Interviewer: The target's only tryptophan sits in a helix at the site we are discussing, with other hydrophobic residues and an acidic stretch nearby. The protein is a bacterial addiction module antidote of the HigA family, and the binder is a nanobody, numbered sequentially along its chain.

The target is: MVDRYPSGKIHRPPTHPGAILREDTLPELGLSVTAFARGIHASRQSVHKILAEKKGITPEMALKIGKFLGNGPTLWLKMQQAYDLYRAERAIADELETIDACRGQ

The starting nanobody is: QVQLVESGGGLVQAGDSLRLSCAASGRYTWIYDRGWFRQALGKEREFVAVISWDGDITYYTDSVKGRFTISRDNAKNTVYLQMNSLKPEDTAVYYCARPNGLSGYRSLLSGEYAYWGQGTQVTVSS

Computed backbone of the complex, before any changes:
Amino acid sequence: MVDRYPSGKIHRPPTHPGAILREDTLPELGLSVTAFARGIHASRQSVHKILAEKKGITPEMALKIGKFLGNGPTLWLKMQQAYDLYRAERAIADELETIDACRGQ
Amino acid sequence: QVQLVESGGGLVQAGDSLRLSCAASGRYTWIYDRGWFRQALGKEREFVAVISWDGDITYYTDSVKGRFTISRDNAKNTVYLQMNSLKPEDTAVYYCARPNGLSGYRSLLSGEYAYWGQGTQVTVSS
Repeated sequence: MVDRYPSGKIHRPPTHPGAILREDTLPELGLSVTAFARGIHASRQSVHKILAEKKGITPEMALKIGKFLGNGPTLWLKMQQAYDLYRAERAIADELETIDACRGQ
Repeated sequence: QVQLVESGGGLVQAGDSLRLSCAASGRYTWIYDRGWFRQALGKEREFVAVISWDGDITYYTDSVKGRFTISRDNAKNTVYLQMNSLKPEDTAVYYCARPNGLSGYRSLLSGEYAYWGQGTQVTVSS
């Protein structure tokens, strides 16, 4: 085995971007779920799932949220990616142990 | 509850260095940009430097470029301002600030900063 894949560097999952929206962003701006959903042209159900951390933020959704809030899509995408990577790493940990790095000697 | 606490100020001589620290509290302060501002006696508060939430982008006012360096340590939820080659003109109260929203890396957003520390005095004698 060439190198072990680093794991367990953080023993808790990265924050889901839905938690940021629910607990920080929407309250800070005084936005209701209804107003937010209208602003980003999404259904209340879709927004509720994101805020409940049941649904991820896609690139299209990140663009809508970023435009509406004025902070662009990058923060939302980076957070979603970190969350997804953490979960994927745990989900395929055993398989990752069987993949060898392709590098020189 | 967001609180910002500056430290590291003091009295130094021209040419000396100082490092200011801004410790932040609050659950999600790490996802915001953080800026340094300063206010000399009898003058308006002015922008000094800002660093993006992920550390990738920094921006400085012209008078401090090449002398000051902003950085952040997310593990400590702390932002630093390394001030080298200090001049008497750098004498001011230095404030750490966090913006209202998740946005912006530029000095023109200073009017949108909602959370401010109490400030730390930097005095540079000739």

How do they meet?

Designer: Every structure and binding effect here is a computed estimate that experiments would have to confirm. CDR1 lies against target Ile20, Glu23, Asp24 and Met79, CDR2 meets target Leu75 and Lys78, and CDR3 reaches target Glu28, Asn71 and that tryptophan, Trp76. Each round is compared with the baseline, the best design so far.

Interviewer: We begin with binder Ile31 to Trp, Leu102 to Asp, Ser103 to Asp and Tyr115 to Phe. Leu102 rests against target Asn71 and Trp76, Tyr115 hydrogen-bonds to target Glu28, and the others only graze the surface. Is complex formation favoured or disfavoured?

Designer: Strongly disfavoured in the prediction, with no reliable pose. Placing a charge beside target Trp76 may be costly, but the four swaps can't be separated.

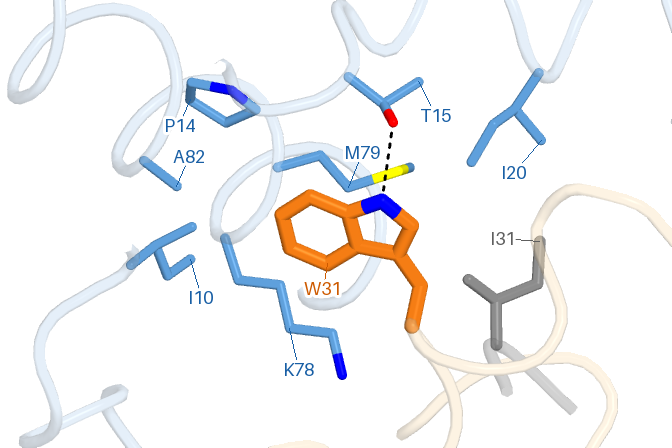
Ile31 to Trp near target Ile20, Lys78 and Met79, with the old side chain gray, the new one orange and target residues blue. Here and below, any dashes link polar atoms that lie close in one sampled model; the description keeps to bonds found in a majority of the models.

Interviewer: Next come Trp53 to His and Asp54 to Ala. The tryptophan lies on target Leu75 and Lys78, and the aspartate forms a salt bridge with that lysine. Is this variant a poorer binder?

Designer: Yes, it is predicted to be poorer, and its placement is uncertain. Less hydrophobic surface, the missing charge, or both could be responsible.

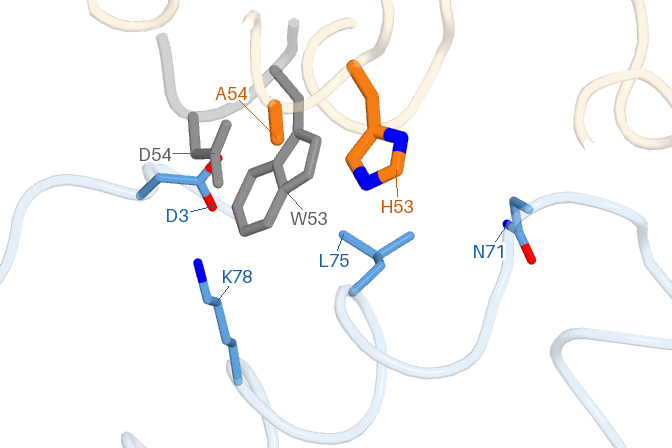
Trp53 to His and Asp54 to Ala, with target Leu75 and Lys78.

Interviewer: If Asp54 to Leu were the only difference, again replacing a partner of target Lys78, would binding remain the same?

Designer: No, it is expected to decrease. No dependable pose emerges, but leucine cannot pair with lysine's charge, so the salt bridge probably helps this baseline.

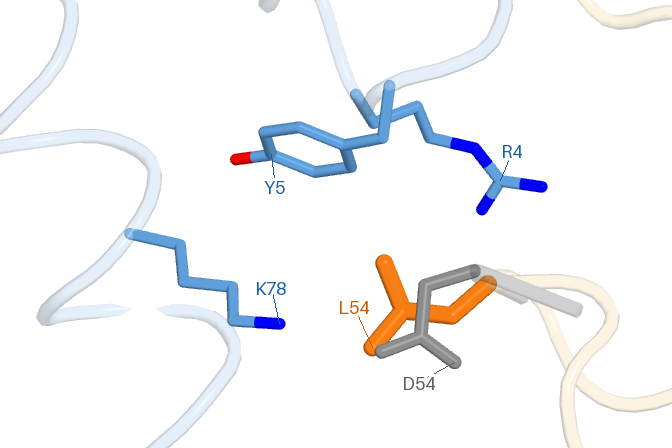
Asp54 to Leu, with target Arg4, Tyr5 and Lys78.

Interviewer: Binder Ser103 just brushes target Gly70 and Asn71. Does Ser103 to Thr favour or disfavour the complex?

Designer: Neither; predicted formation is about the same, so serine stays. Threonine brushes target Gly70, and its extra methyl seems to find little to do.

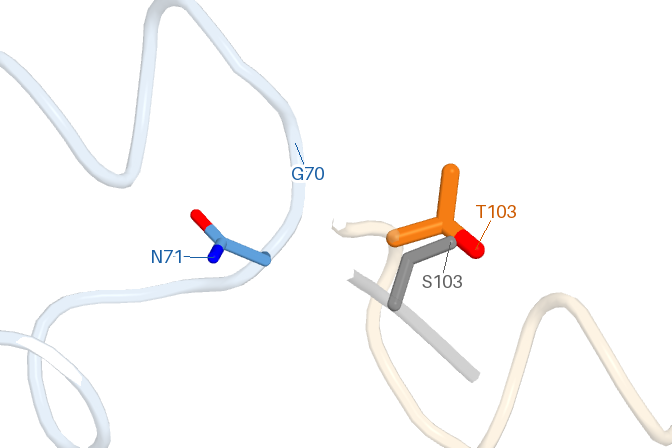
Ser103 to Thr beside target Gly70 and Asn71.

Interviewer: Binder Tyr32 lies against target Asp24 and hydrogen-bonds to it, while binder Asp56 pairs with target Lys78. Do Tyr32 to Phe and Asp56 to Thr make a poorer binder?

Designer: Yes, far poorer as modelled, without a trustworthy pose. One swap removes a hydrogen-bonding hydroxyl and the other a negative charge, and either loss might matter.

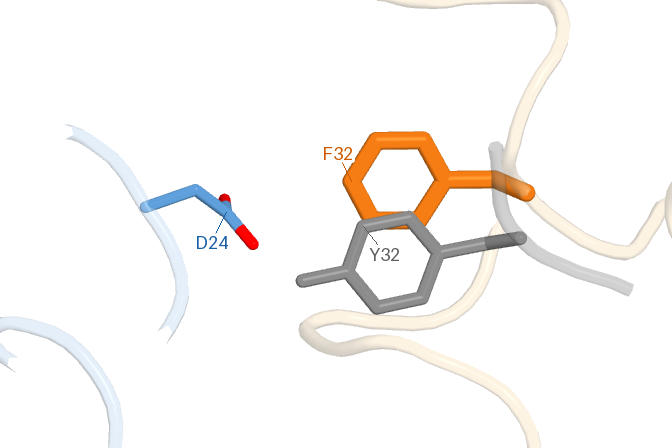
Tyr32 to Phe beside target Asp24.

Interviewer: Take Tyr28 to Arg with Asp54 to Tyr. Tyr28 covers target Ile20 and Asp24 and hydrogen-bonds to target Glu23, and Asp54 has its bridge to target Lys78. Would binding stay the same?

Designer: No, computed binding falls sharply, and the contacts can't be read. Arginine might seem suited to an acidic helix, but it may replace the ring's packing poorly. The missing aspartate could also contribute.

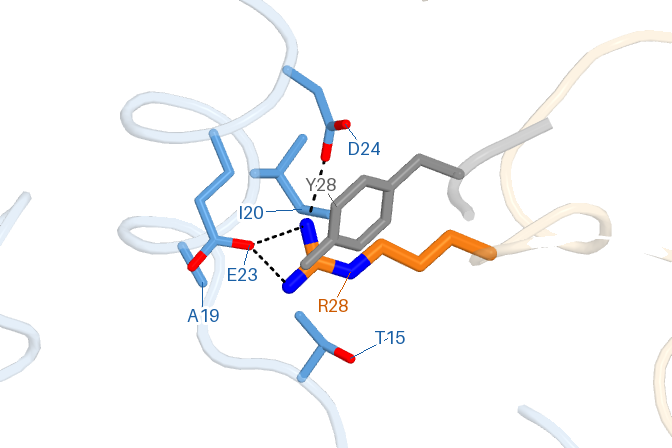
Tyr28 to Arg near target Ile20, Glu23 and Asp24.

Interviewer: Now Tyr28 to Gln, Ile31 to Leu, Tyr32 to Asn and Asn100 to Gly. Both tyrosines lean on target Asp24, Ile31 skims target Ile20, Asp24 and Leu75, and Asn100 skims target Glu28. Is the complex favoured or disfavoured?

Designer: Heavily disfavoured, by prediction, with no clear placement. I suspect the loss of both aromatic rings, though this round isolates neither.

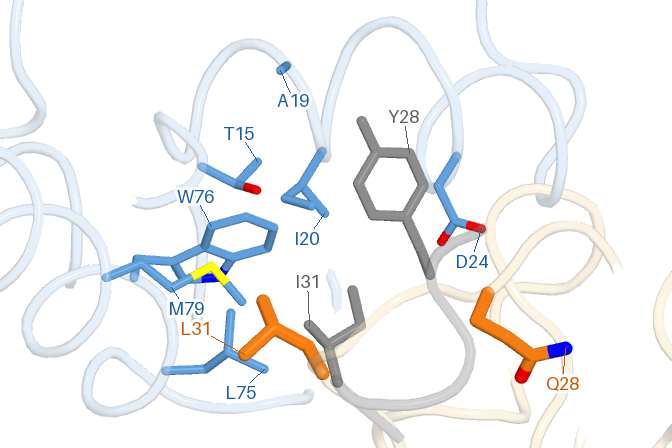
Tyr28 to Gln and Ile31 to Leu, laid onto the earlier design's pose near target Ile20, Asp24 and Leu75.

Interviewer: Is Tyr32 to Trp alone, replacing that hydrogen-bond partner of target Asp24, a poorer binder?

Designer: Yes, predicted binding is weaker and the pose is unresolved. An aromatic ring is apparently not enough, and tyrosine's size and hydroxyl position may both count.

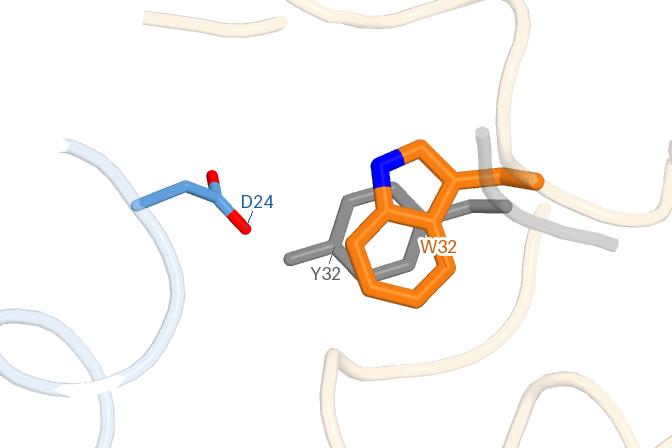
Tyr32 to Trp beside target Asp24.

Interviewer: Binder Gly104 has no lasting contact with the target. With Gly104 to Asn as the only change, would binding remain the same?

Designer: No, it is predicted to increase, and this becomes the baseline. Asn104 settles against target Asn71. Binder Trp30 moves from target Met79 to Thr15, binder Trp53 gains target Met79, and binder Tyr105 gains target Thr74, while binder Arg98 loses its bridge to target Glu28. The benefit may come from both the added side chain and this resettling.

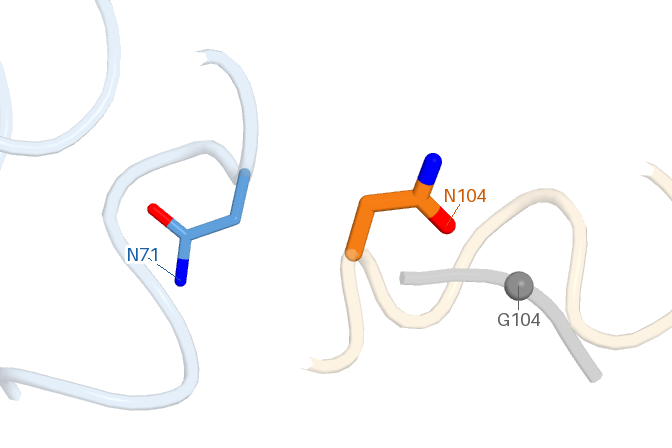
Gly104 to Asn beside target Asn71, with the old binder laid onto the new pose.

Interviewer: In this baseline, binder Asn100 makes no consistent contact and Tyr115 only grazes target Glu28. Do Asn100 to Ser and Tyr115 to Phe favour or disfavour the complex?

Designer: Neither, as computed, and they aren't kept. Neither new residue holds a contact, so there is probably little to lose in this pose.

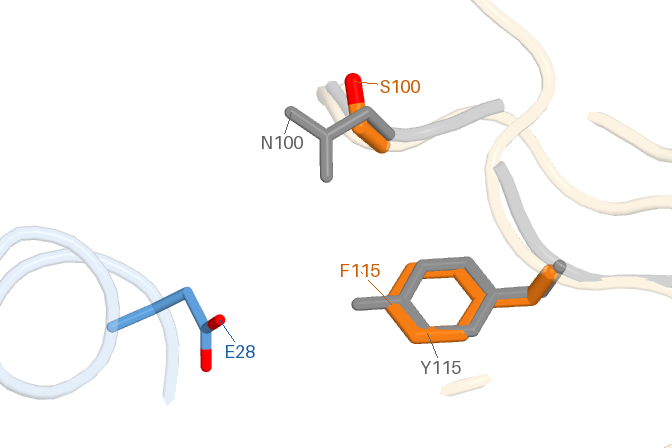
Tyr115 to Phe and Asn100 to Ser, with target Glu28.

Interviewer: What about Tyr32 to His with Ser103 to Asp? The tyrosine still bonds to target Asp24, and the serine lightly meets target Asn71 and Leu75. Is that a poorer binder?

Designer: Yes, much poorer in the prediction. His32 only skims target Asp24 and Glu28, and Asp103 has no stable partner. Binder Asn104 leaves target Asn71, though binder Arg98 and Tyr115 regain their bonds to target Glu28. Losing the tyrosine's hydrogen bond is a plausible cause, but so is the added charge.

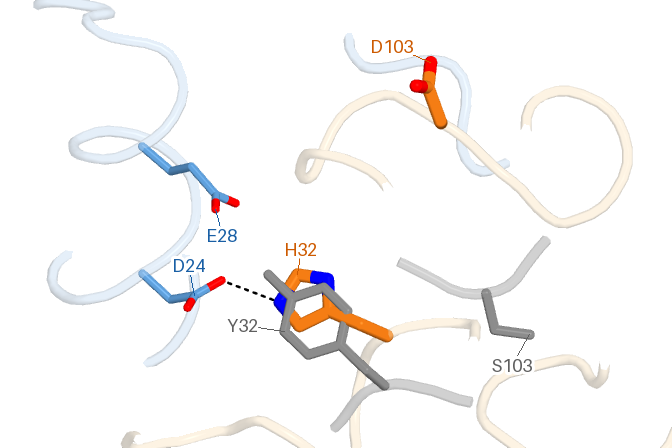
Tyr32 to His and Ser103 to Asp, with target Asp24 and Glu28.

Interviewer: Binder Tyr105 lies across target Thr74, Leu75 and Lys78. If Tyr105 to Phe were the only difference, would binding hold steady?

Designer: No, modelled binding decreases. Phenylalanine keeps none of those contacts reliably. The hydroxyl may help position the ring, although no hydrogen bond to the target explains it.

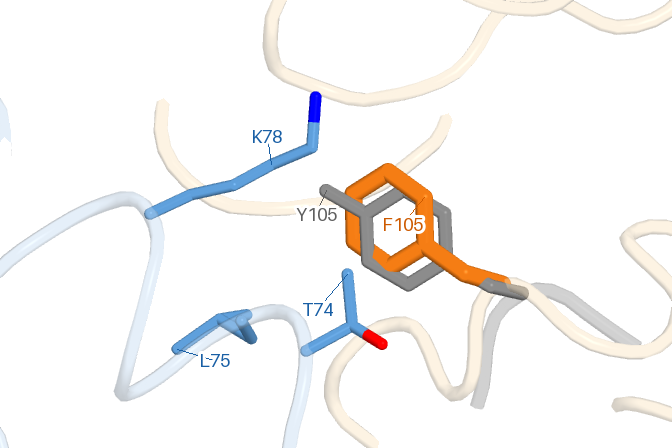
Tyr105 to Phe near target Thr74, Leu75 and Lys78.

Interviewer: Next are Thr29 to Ser, Asp33 to Ser, Asn100 to Arg and Leu109 to Gly, all at binder positions without a persistent target contact. Is complex formation favoured or disfavoured?

Designer: Favoured, the prediction says, and all four enter the baseline. Only Arg100 reaches the target, lying against its Glu28. The pose shifts: binder Trp30 trades target Thr15 for Leu75 and Met79, and binder Arg98 bridges to target Glu28 again. Binder Trp53 leaves target Met79, and binder Asp54 loses its bridge to target Lys78. A more positive binder plausibly suits the acidic helix, but no single swap can take the credit.

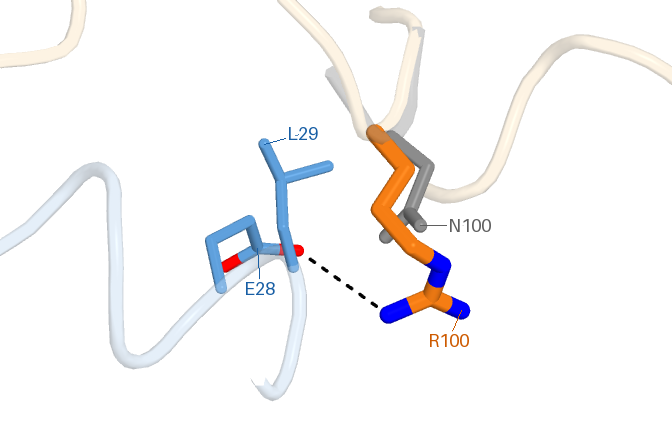
Asn100 to Arg near target Glu28 and Leu29, with the old binder laid onto the new pose.

Interviewer: Binder Ser103 now rests on target Gly70, while binder Ser107 has no regular partner. Do Ser103 to Arg and Ser107 to Leu give a poorer binder?

Designer: No, a better one by prediction, and both carry forward. Arg103 stays against target Gly70 and forms a backbone-to-backbone hydrogen bond with target Leu69. Binder Tyr105 also gains target Gly70, while Leu107 makes no lasting contact. CDR3 may be better seated, since the new bond doesn't use arginine's charge, but the swaps aren't tested apart.

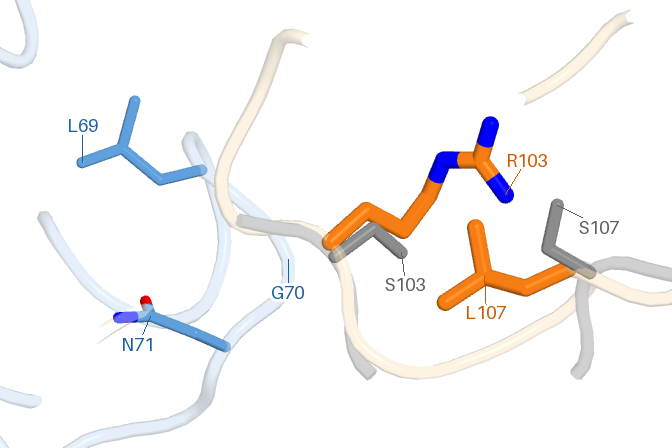
Ser103 to Arg and Ser107 to Leu, with target Leu69, Gly70 and Asn71.

Interviewer: Consider Arg100 to Asn, Arg103 to Ser, Asn104 to Gly and Glu112 to Ser. Arg100 now forms a salt bridge with target Glu28, Arg103 and Asn104 pair backbones with target Leu69 and Gly70, and Glu112 has no steady partner. Would binding remain the same?

Designer: No, it is expected to drop greatly. Asn100 merely grazes target Glu28, and Gly104 grazes target Gly70. Ser103 hydrogen-bonds to that target glycine's backbone, apparently too little compensation. This suggests that the three reverted positions matter as a group, though the Glu112 swap may contribute.

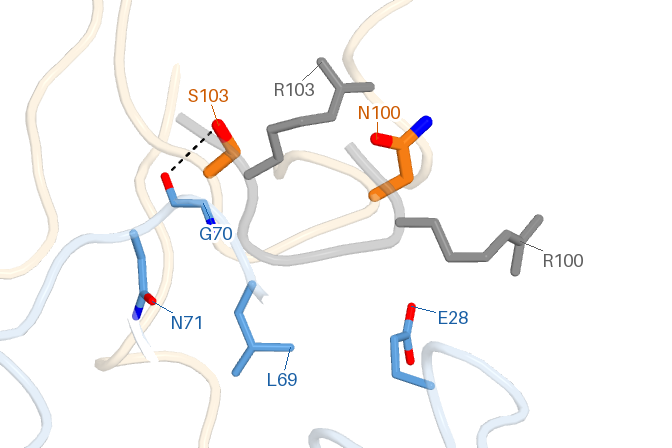
Arg103 to Ser and Arg100 to Asn, with target Glu28, Leu69, Gly70 and Asn71.

Interviewer: Binder Arg106 doesn't consistently touch the target. Does Arg106 to Gly favour or disfavour the complex?

Designer: Neither; computed formation is essentially unaffected, and the baseline stands. Glycine makes no stable contact either, so positive charge seems to add little here without a partner.

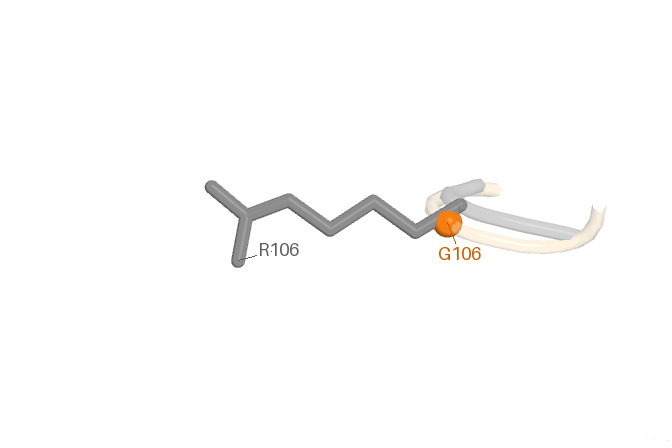
Arg106 to Gly, with no target residue near enough to draw.

Interviewer: Is Tyr32 to Gly a poorer binder? That tyrosine still lies against target Asp24 and bonds to it.

Designer: Yes, it is predicted to be far poorer. Glycine holds no contact and the pose shifts. Binder Trp30 comes off target Leu75 and Met79, and binder Arg100 stops packing against target Glu28, although binder Ile31, Trp53 and Asp54 gain contacts. I infer that the tyrosine helps anchor the whole arrangement.

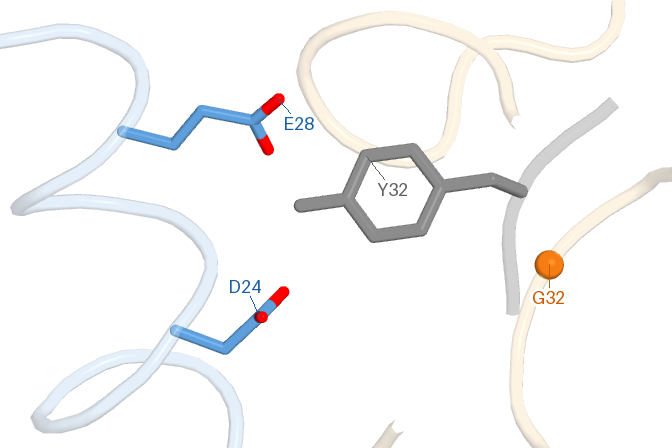
Tyr32 to Gly near target Asp24 and Glu28.

Interviewer: Binder Leu102 sits against target Asn71 and Trp76. If Leu102 to Tyr were the only difference, would binding be unchanged?

Designer: No, predicted binding decreases. Tyrosine keeps those neighbours, adds packing with target Thr25 and Leu69, and hydrogen-bonds to target Asp24 and Thr25. However, binder Arg100 loses both its packing and its salt bridge with target Glu28. The bulkier ring may gain local contacts at the cost of a more valuable one.

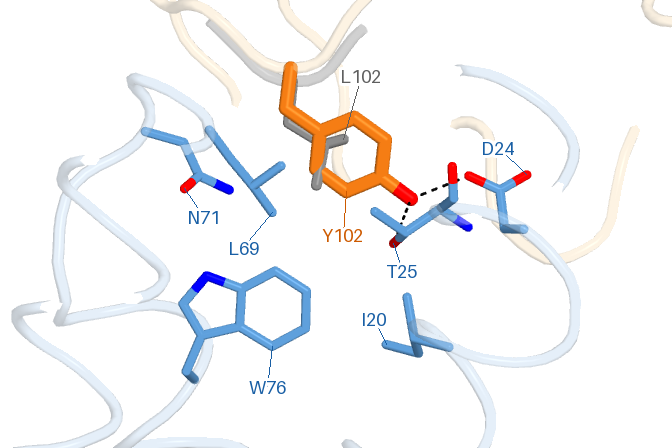
Leu102 to Tyr among target Asp24, Thr25, Leu69, Asn71 and Trp76.

Interviewer: Then Trp53 to Lys, Leu102 to Ser, Arg103 to Trp and Tyr105 to Gln. Trp53 now covers target Thr74 and Leu75, Leu102 meets target Asn71 and Trp76, Arg103 bonds to target Leu69, and both it and Tyr105 touch target Gly70. Is the complex favoured or disfavoured?

Designer: Strongly disfavoured as modelled, with no credible pose to inspect. Replacing three packing residues with polar ones probably removes useful surface, but the individual effects are unknown.

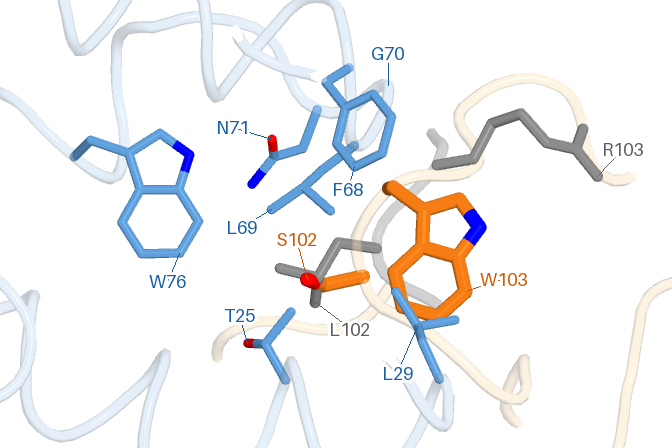
Arg103 to Trp and Leu102 to Ser, laid onto the earlier design's pose near target Leu69, Gly70, Asn71 and Trp76.

Interviewer: Which design comes out best overall?

Designer: The one carrying Thr29 to Ser, Asp33 to Ser, Asn100 to Arg, Ser103 to Arg, Gly104 to Asn, Ser107 to Leu and Leu109 to Gly. It is predicted to bind far better than the start, with a confidently modelled interface.

Its sequence is: QVQLVESGGGLVQAGDSLRLSCAASGRYSWIYSRGWFRQALGKEREFVAVISWDGDITYYTDSVKGRFTISRDNAKNTVYLQMNSLKPEDTAVYYCARPRGLRNYRLLGSGEYAYWGQGTQVTVSS

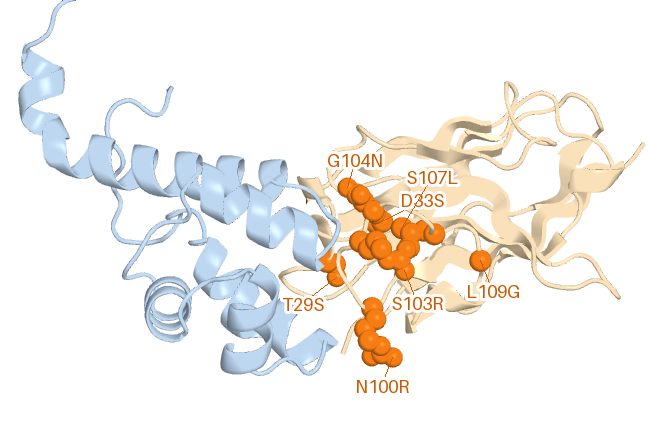
The final complex, with the target pale blue, the binder pale orange and side chains that differ from the start as orange spheres.

Interviewer: So what does this target want from a binder?

Designer: Along its acidic helix, the predictions favour tyrosines and well-placed arginines. Binder Tyr32 on target Asp24 has the clearest support. Binder Arg27 and Tyr28 meet target Glu23, and binder Arg98, Arg100 and Tyr115 gather around target Glu28.

They also favour hydrophobic cover, with binder Trp30, Ile31 and Trp53 around target Leu75, and a compact leucine at binder position 102 against target Trp76. At target Leu69 to Asn71, they favour a closely fitted CDR3, with Arg103 and Asn104 pairing through their backbones and Tyr105 alongside.

Some of that rests only on contacts or grouped swaps. The single swaps argue against replacing binder Tyr32, removing the hydroxyl of binder Tyr105, or making binder Asp54 hydrophobic while it pairs with target Lys78. They also warn against enlarging binder Leu102 to tyrosine, where extra contacts come at the expense of a salt bridge to target Glu28.